# Substitutions in a minibinder against a phage tail protein

The target is a phage tail protein from bacteria.

Target sequence: MSMNGSNLLILANVGTPETPAYQVVGCQRGATIDEQTAEIDASCKSSRNKRVLPGRYSSSISLDGLYVPDDAAFQALRDANRNGELVLIAREEFGEVLETANCLVTAMPQAFPDQDVATISVSLTVDDGWTVVGS

Starting minibinder: SKAEKRKFKEVLLKGIKESLEQYRKLLEKARKNEGKPGGKEAVKMVEENVEIIERFIELLENILRAEQ

A model of the two together, with the target as the first chain:
Amino acid sequence: MSMNGSNLLILANVGTPETPAYQVVGCQRGATIDEQTAEIDASCKSSRNKRVLPGRYSSSISLDGLYVPDDAAFQALRDANRNGELVLIAREEFGEVLETANCLVTAMPQAFPDQDVATISVSLTVDDGWTVVGS
Amino acid sequence: SKAEKRKFKEVLLKGIKESLEQYRKLLEKARKNEGKPGGKEAVKMVEENVEIIERFIELLENILRAEQ
């Protein structure tokens, strides 16, 4: 599959938190958002059946694709990663999902090949969940 | 609020349009390198992304027009 497989677009804030300006990060081949709730084991010793309670919610973003020359969004992510700062991320799924989150960049490529068409890979962790903006 | 949601969509649309301009430059670069290993796949990927971005723009413009 050679297209963005989720109809998902990830954008990064290249403006300020007060006056955001979102731009698309790279030429995204694939972007995934994982959402998970941990299990807390609540089983009783006298029961064979597993019982669970909801634990902490977590979410992460993984994207890969091609580097776009003069990519302000990619530069914003690199700057946030180097400064240890959160970055505001927007997600769009063909107008069905419009959400934002403050994210920590956890992994980012350090070297570009000598290339006319370089690749990128970015991993982020969502801090304190997603905020729904519209549907 | 409706006003905040509309403003968010307008900001998003502006940014996506700016990104489209850079995608088109990348497409030109990818086409020049089509003959290299992996070059045809790179061109196809960029072309598909341009099409997806153009559809996002059209969708957002239609939504904003309907909200008027």

All structures and binding effects described here are inferred by computation, and none has been measured.

Step 1. E48R replaces a glutamate on the binder's second helix that hydrogen-bonds to target Ser2. The resulting binder is predicted to grip the target far less firmly than the starting design, which stays the running best. The variant has no reliable placement on the target. Arginine is longer and oppositely charged, so it may be a poor fit beside Ser2.

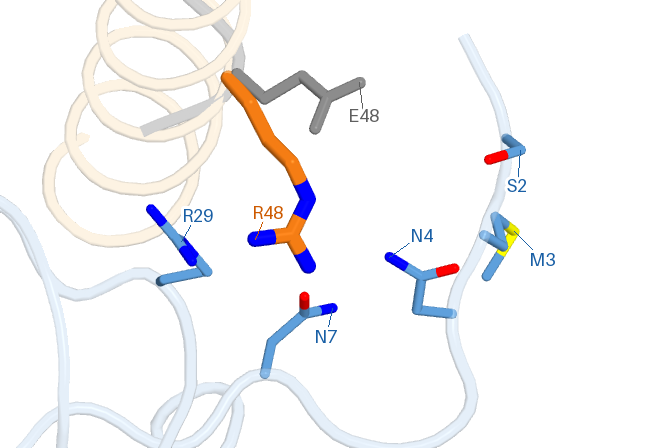
E48R, with the old side chain in gray, the new one in orange, and target residues including Ser2, Asn7 and Arg29 in blue. These views use one predicted model apiece and draw its polar contacts as dashes; some don't hold up in repeat predictions, and the text doesn't count them.

Step 2. Q22L/K29N changes the first helix, where Gln22 grazes target Val68 and Pro69, and Lys29 rests on target Asp116 and hydrogen-bonds to the backbone of Gln115 and Asp116. The pair appears detrimental to predicted binding and is dropped. No dependable bound structure emerges. Asparagine may be too short to reach that backbone, though either substitution could be responsible.

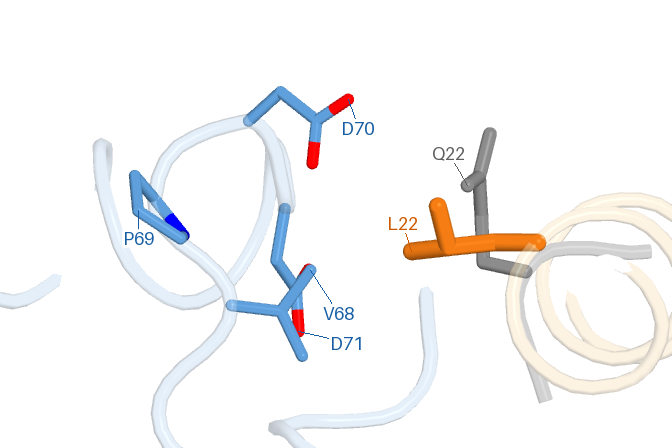
Q22L beside target Val68, Pro69, Asp70 and Asp71.

Step 3. A42I/L59K changes the second helix, where Ala42 has no lasting contact with the target and Leu59 lies against target Phe94. Introducing the pair raises the predicted affinity, and this variant becomes the running best. Ile42 reaches target Val117, while Lys59 still leans on Phe94, presumably through the hydrocarbon part of its side chain. The added hydrophobic contact is a plausible reason, but the credit cannot be divided between the substitutions.

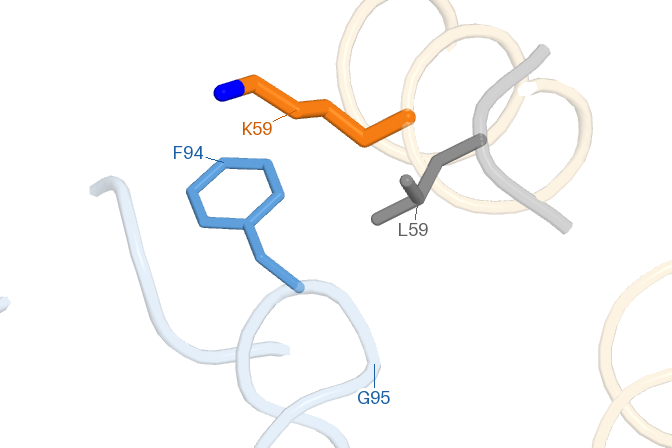
L59K beside target Phe94 and Gly95.

Step 4. F8K/L26R alters the first helix, where Phe8 sits among target Tyr22, Ala90, Leu98, Thr100 and Val133, and Leu26 touches target Cys27 and Val68. Applied to the running best, it yields a much looser binder in the prediction and is discarded. The variant cannot be placed with confidence. Each substitution puts a charge against a largely nonpolar patch, where shedding water is probably costly.

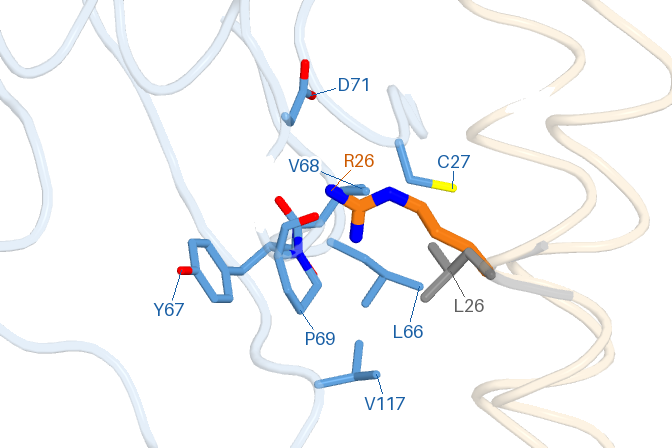
L26R, with the variant laid onto the earlier design's pose, near target Cys27, Val68 and Pro69.

Step 5. E18D/S19Y changes neighbors on the first helix. Glu18 hydrogen-bonds to target Gln23, while Ser19 sits against target Val24 and hydrogen-bonds to its backbone. The computed verdict is that the pair strongly destabilizes binding, so the running best stands. The bound arrangement is uncertain. Aspartate may fall short of Gln23, tyrosine may be unable to copy serine's close hydrogen bond, or both.

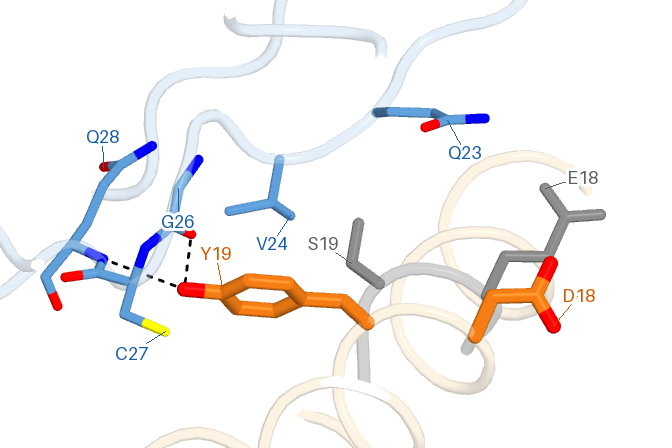
S19Y and E18D with target Gln23, Val24 and Gly26.

Step 6. M45T replaces a second-helix methionine that lies across target Arg29 and Leu66. The variant is expected to be less able to bind and is not kept. Thr45 still touches Arg29 but no longer Leu66, and elsewhere binder Glu4 loses contact with target Gly134. The short, branched threonine probably lacks the reach to cover this patch.

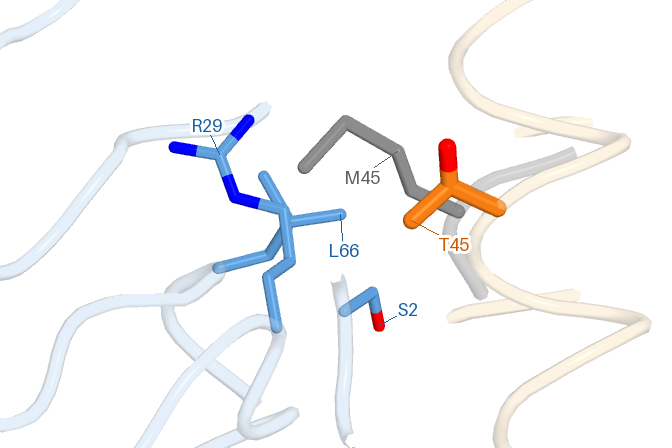
M45T beside target Ser2, Arg29 and Leu66.

Step 7. L26Y/R55Q involves both helices, as Leu26 contacts target Cys27 and Val68, and Arg55 rests on target Phe94. This binder is predicted to grip about as firmly as the running best, which keeps its place. Tyr26 lies on Val68 and Pro69 of the target, and Gln55 has no steady partner. Binder Gln22 gains hydrogen bonds to target Gln23 and the backbone of target Ala72. Gains and losses may be cancelling out.

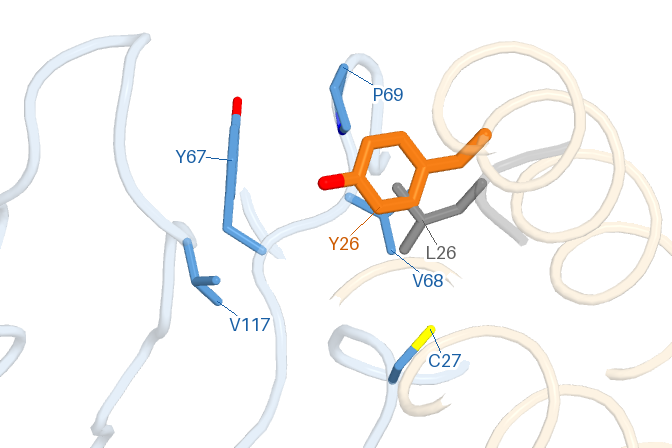
L26Y among target Cys27, Tyr67, Val68, Pro69 and Val117.

Step 8. S19M changes only the binder serine that hydrogen-bonds to the backbone of target Val24. It appears highly detrimental to predicted binding and is set aside. There is no trustworthy complex to inspect. Methionine has no hydroxyl for that bond and needs more room, either of which could explain the result.

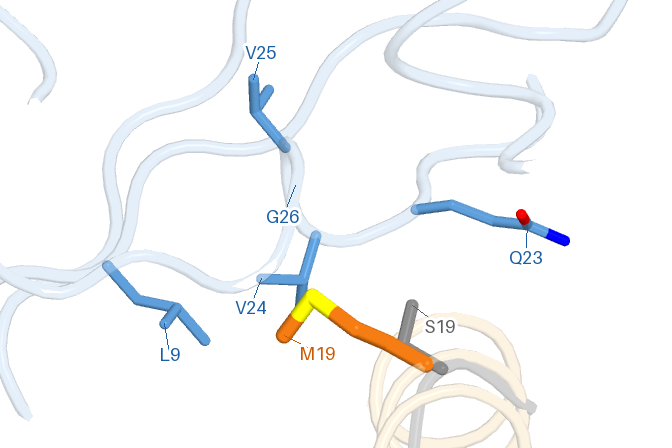
S19M, with the variant laid onto the earlier design's pose, near target Gln23, Val24, Val25 and Gly26.

Step 9. F56Y adds a hydroxyl to a second-helix ring nestled among target Asn7, Leu8, Leu9, Glu92 and Phe94. Introducing it lowers the computed affinity, so Phe56 stays. Tyr56 hydrogen-bonds to the backbone of Asn7, Leu8 and Leu9 but no longer rests on Glu92. Binder Lys29 gains a salt bridge with target Asp70, while binder Leu26 and Ile63 lose target Cys27 and Gly95, respectively. The new polar bonds may not repay the cost of taking the hydroxyl out of water and disturbing the fit.

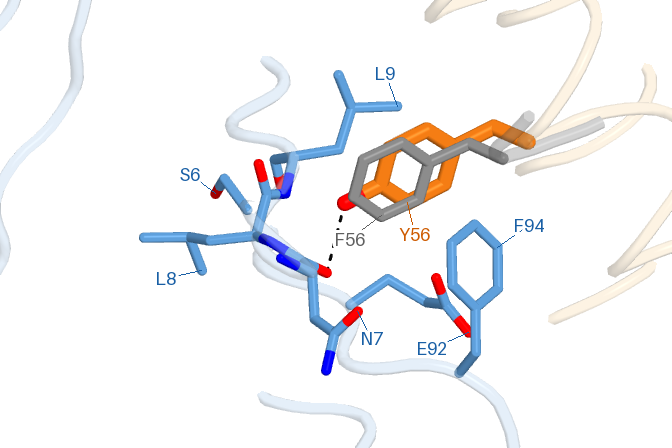
F56Y among target Asn7, Leu8, Leu9, Glu92 and Phe94.

Step 10. S19P puts proline in place of the serine bonded to the backbone of target Val24. The prediction is a far looser binder, and the running best is unchanged. No convincing bound structure is found. Proline is compact, so bulk is unlikely to be the whole story at this position. It cannot donate serine's hydrogen bond, and it may also kink the first helix.

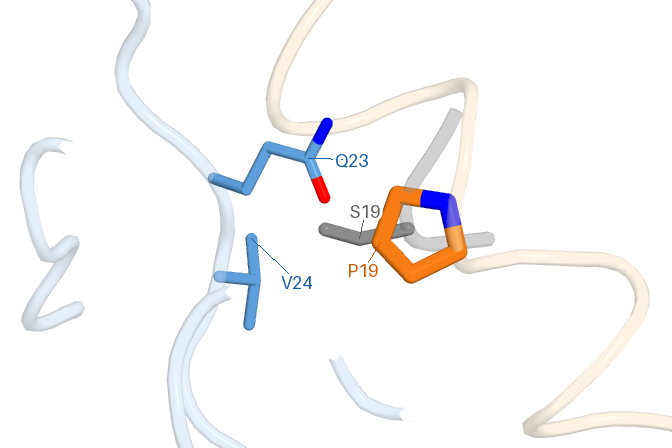
S19P beside target Gln23 and Val24.

Step 11. R55Q, this time alone, replaces the binder arginine resting on target Phe94. The computed verdict is destabilizing for binding, and Arg55 is retained. Gln55 still touches Phe94 and binder Phe56 gains target Glu93, but binder Glu4 and Leu26 lose target Gly134 and Cys27, respectively. Arginine's long side chain and flat tip may cover the aromatic ring better. The result also suggests that L26Y makes up for a cost of R55Q in step 7.

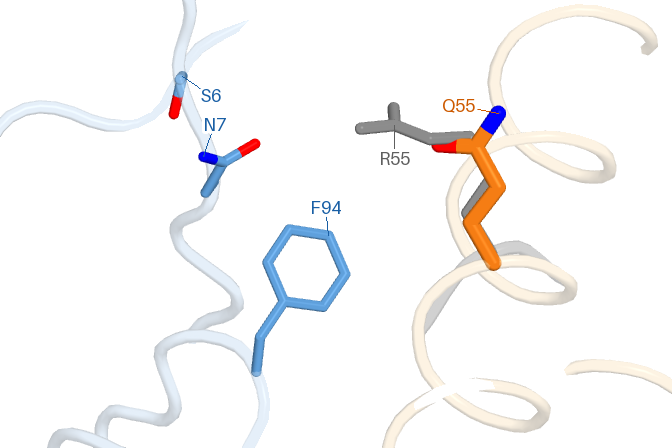
R55Q beside target Ser6, Asn7 and Phe94.

Step 12. I16V trims a carbon from a first-helix isoleucine that only brushes target Leu9, Leu11 and Val24. The variant is expected to be much less able to bind and is dropped. Val16 lightly touches the same residues and target Tyr22. Elsewhere, binder Glu4, Leu12 and Ile63 lose target Gly134, Tyr22 and Gly95, respectively. The local contacts do not explain so large an effect, though the scattered losses hint that Ile16 helps seat the helices.

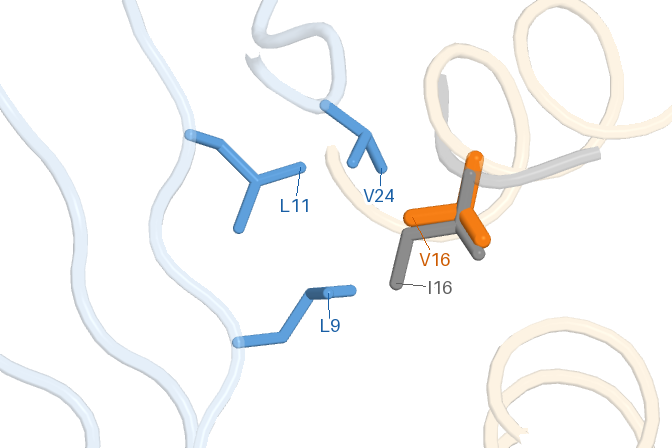
I16V beside target Leu9, Leu11 and Val24.

Step 13. L12F/K29I changes the first helix, where Leu12 lies on target Leu11 and Tyr22, and Lys29 now only skims target Pro69. The resulting binder is predicted to grip less firmly than the running best and is not carried forward. Phe12 keeps leucine's partners and adds target Ala90 and Glu92, while Ile29 makes only glancing contacts. Binder Glu4 and Ile63 lose target Gly134 and Gly95. The larger ring may nudge the binder out of position, but its effect cannot be separated from that of K29I.

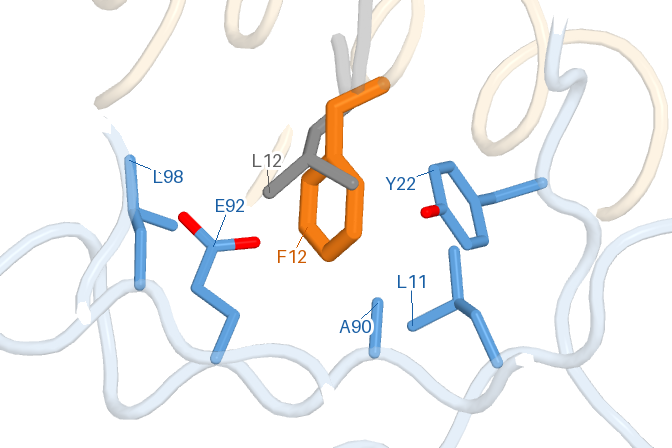
L12F among target Leu11, Tyr22, Ala90, Glu92 and Leu98.

Step 14. E4Q removes the charge from a residue early in the first helix that touches target Gly134. It appears detrimental to modelled binding, so Glu4 remains. Gln4 has no persistent contact with the target. Since the side chains are similar in size, charge may be what matters, perhaps because a negative residue steadies the start of a helix.

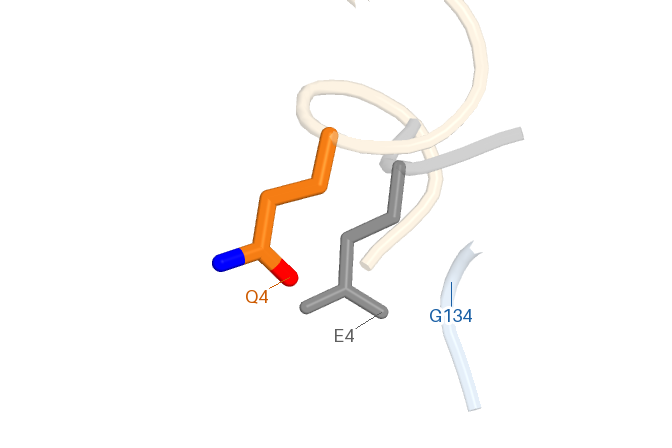
E4Q beside target Gly134.

Step 15. Y23M replaces a first-helix tyrosine that contacts target Val24, Gly26, Cys27 and Val68 and hydrogen-bonds to the Gly26 backbone. Introducing methionine raises the predicted affinity, making this the running best. Met23 rests only on Cys27, and binder Glu4 loses target Gly134, so the contacts do not explain the gain. One possibility is that a flexible, nonpolar side chain fits here with less strain than a rigid ring.

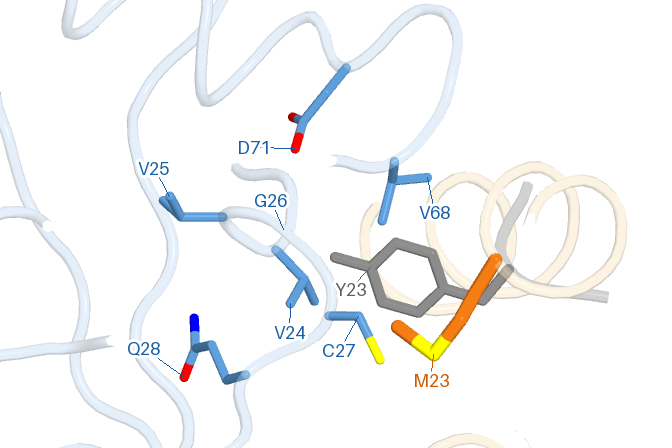
Y23M among target Val24, Gly26, Cys27 and Val68.

Step 16. S19F replaces the serine that, with Met23 now nearby in the binder, still hydrogen-bonds to the backbone of target Val24. It yields a far looser binder in the prediction and is discarded. Phe19 touches target Val24, Gly26 and Val68 but cannot make that bond. Binder Lys59 gains a hydrogen bond to the backbone of target Phe94, while binder Ile16, Ile53 and Arg55 lose target Val24, Leu9 and Phe94, respectively. Every replacement tried for Ser19 removes its short-reaching hydroxyl, the likeliest shared reason for the large losses.

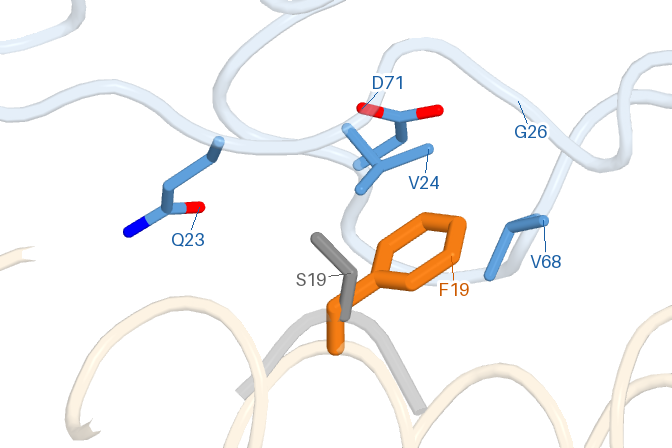
S19F beside target Gln23, Val24, Gly26 and Val68.

Step 17. N49F replaces a second-helix asparagine that touches target Cys27. The computed verdict is stabilizing for binding, and the variant becomes the running best. Phe49 spreads over target Leu9, Val24, Cys27 and Gln28. Binder Met23 and Leu26 gain contact with target Val68, and binder Asn33 with target Asp116, although binder Ile16 loses Val24. The ring probably fills a largely hydrophobic space that the small, polar asparagine leaves open.

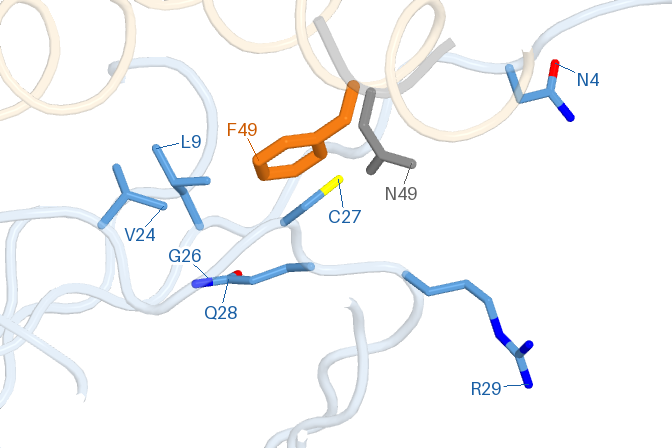
N49F among target Leu9, Val24, Cys27 and Gln28.

The best design overall carries Y23M/A42I/N49F/L59K. It is predicted to bind far better than the starting design, and its interface is modelled with confidence.

Final sequence: SKAEKRKFKEVLLKGIKESLEQMRKLLEKARKNEGKPGGKEIVKMVEEFVEIIERFIEKLENILRAEQ

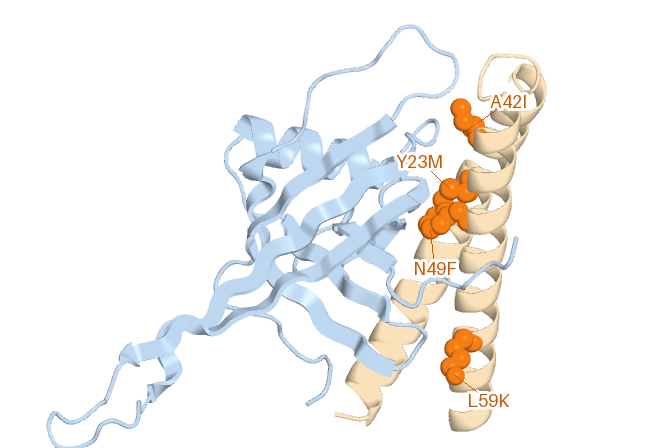
The whole final complex, with the target in pale blue, the binder in pale orange, and side chains that differ from the start as orange spheres.

Against this target, the predictions favor a mostly hydrophobic binder face with a precisely placed polar contact: Ser19, hydrogen-bonded to the backbone of target Val24. On the first helix, they favor isoleucine over valine at position 16, beside target Leu9 and Leu11, and methionine over tyrosine at 23. Binder Phe8 and Leu12 cover the patch around target Tyr22, and Leu26 covers target Cys27 and Val68, though these positions are changed only in paired substitutions.

On the second helix, the predictions favor phenylalanines at 49 and 56, both against target Leu9, along with the long side chains of Met45 over target Arg29 and Leu66 and of Arg55 on target Phe94. Binder Ile42 and Lys59 are favored as a pair.

The predictions argue against replacing binder Ser19, shortening Ile16 or Met45, adding a hydroxyl to Phe56, or placing positive charges at 8 and 26 together. They also prefer glutamate to glutamine at 4 and to arginine at 48. Extra hydrogen bonds alone are a poor guide, since at both 23 and 56 a nonpolar side chain is predicted to bind better than a tyrosine bonded to the target's backbone.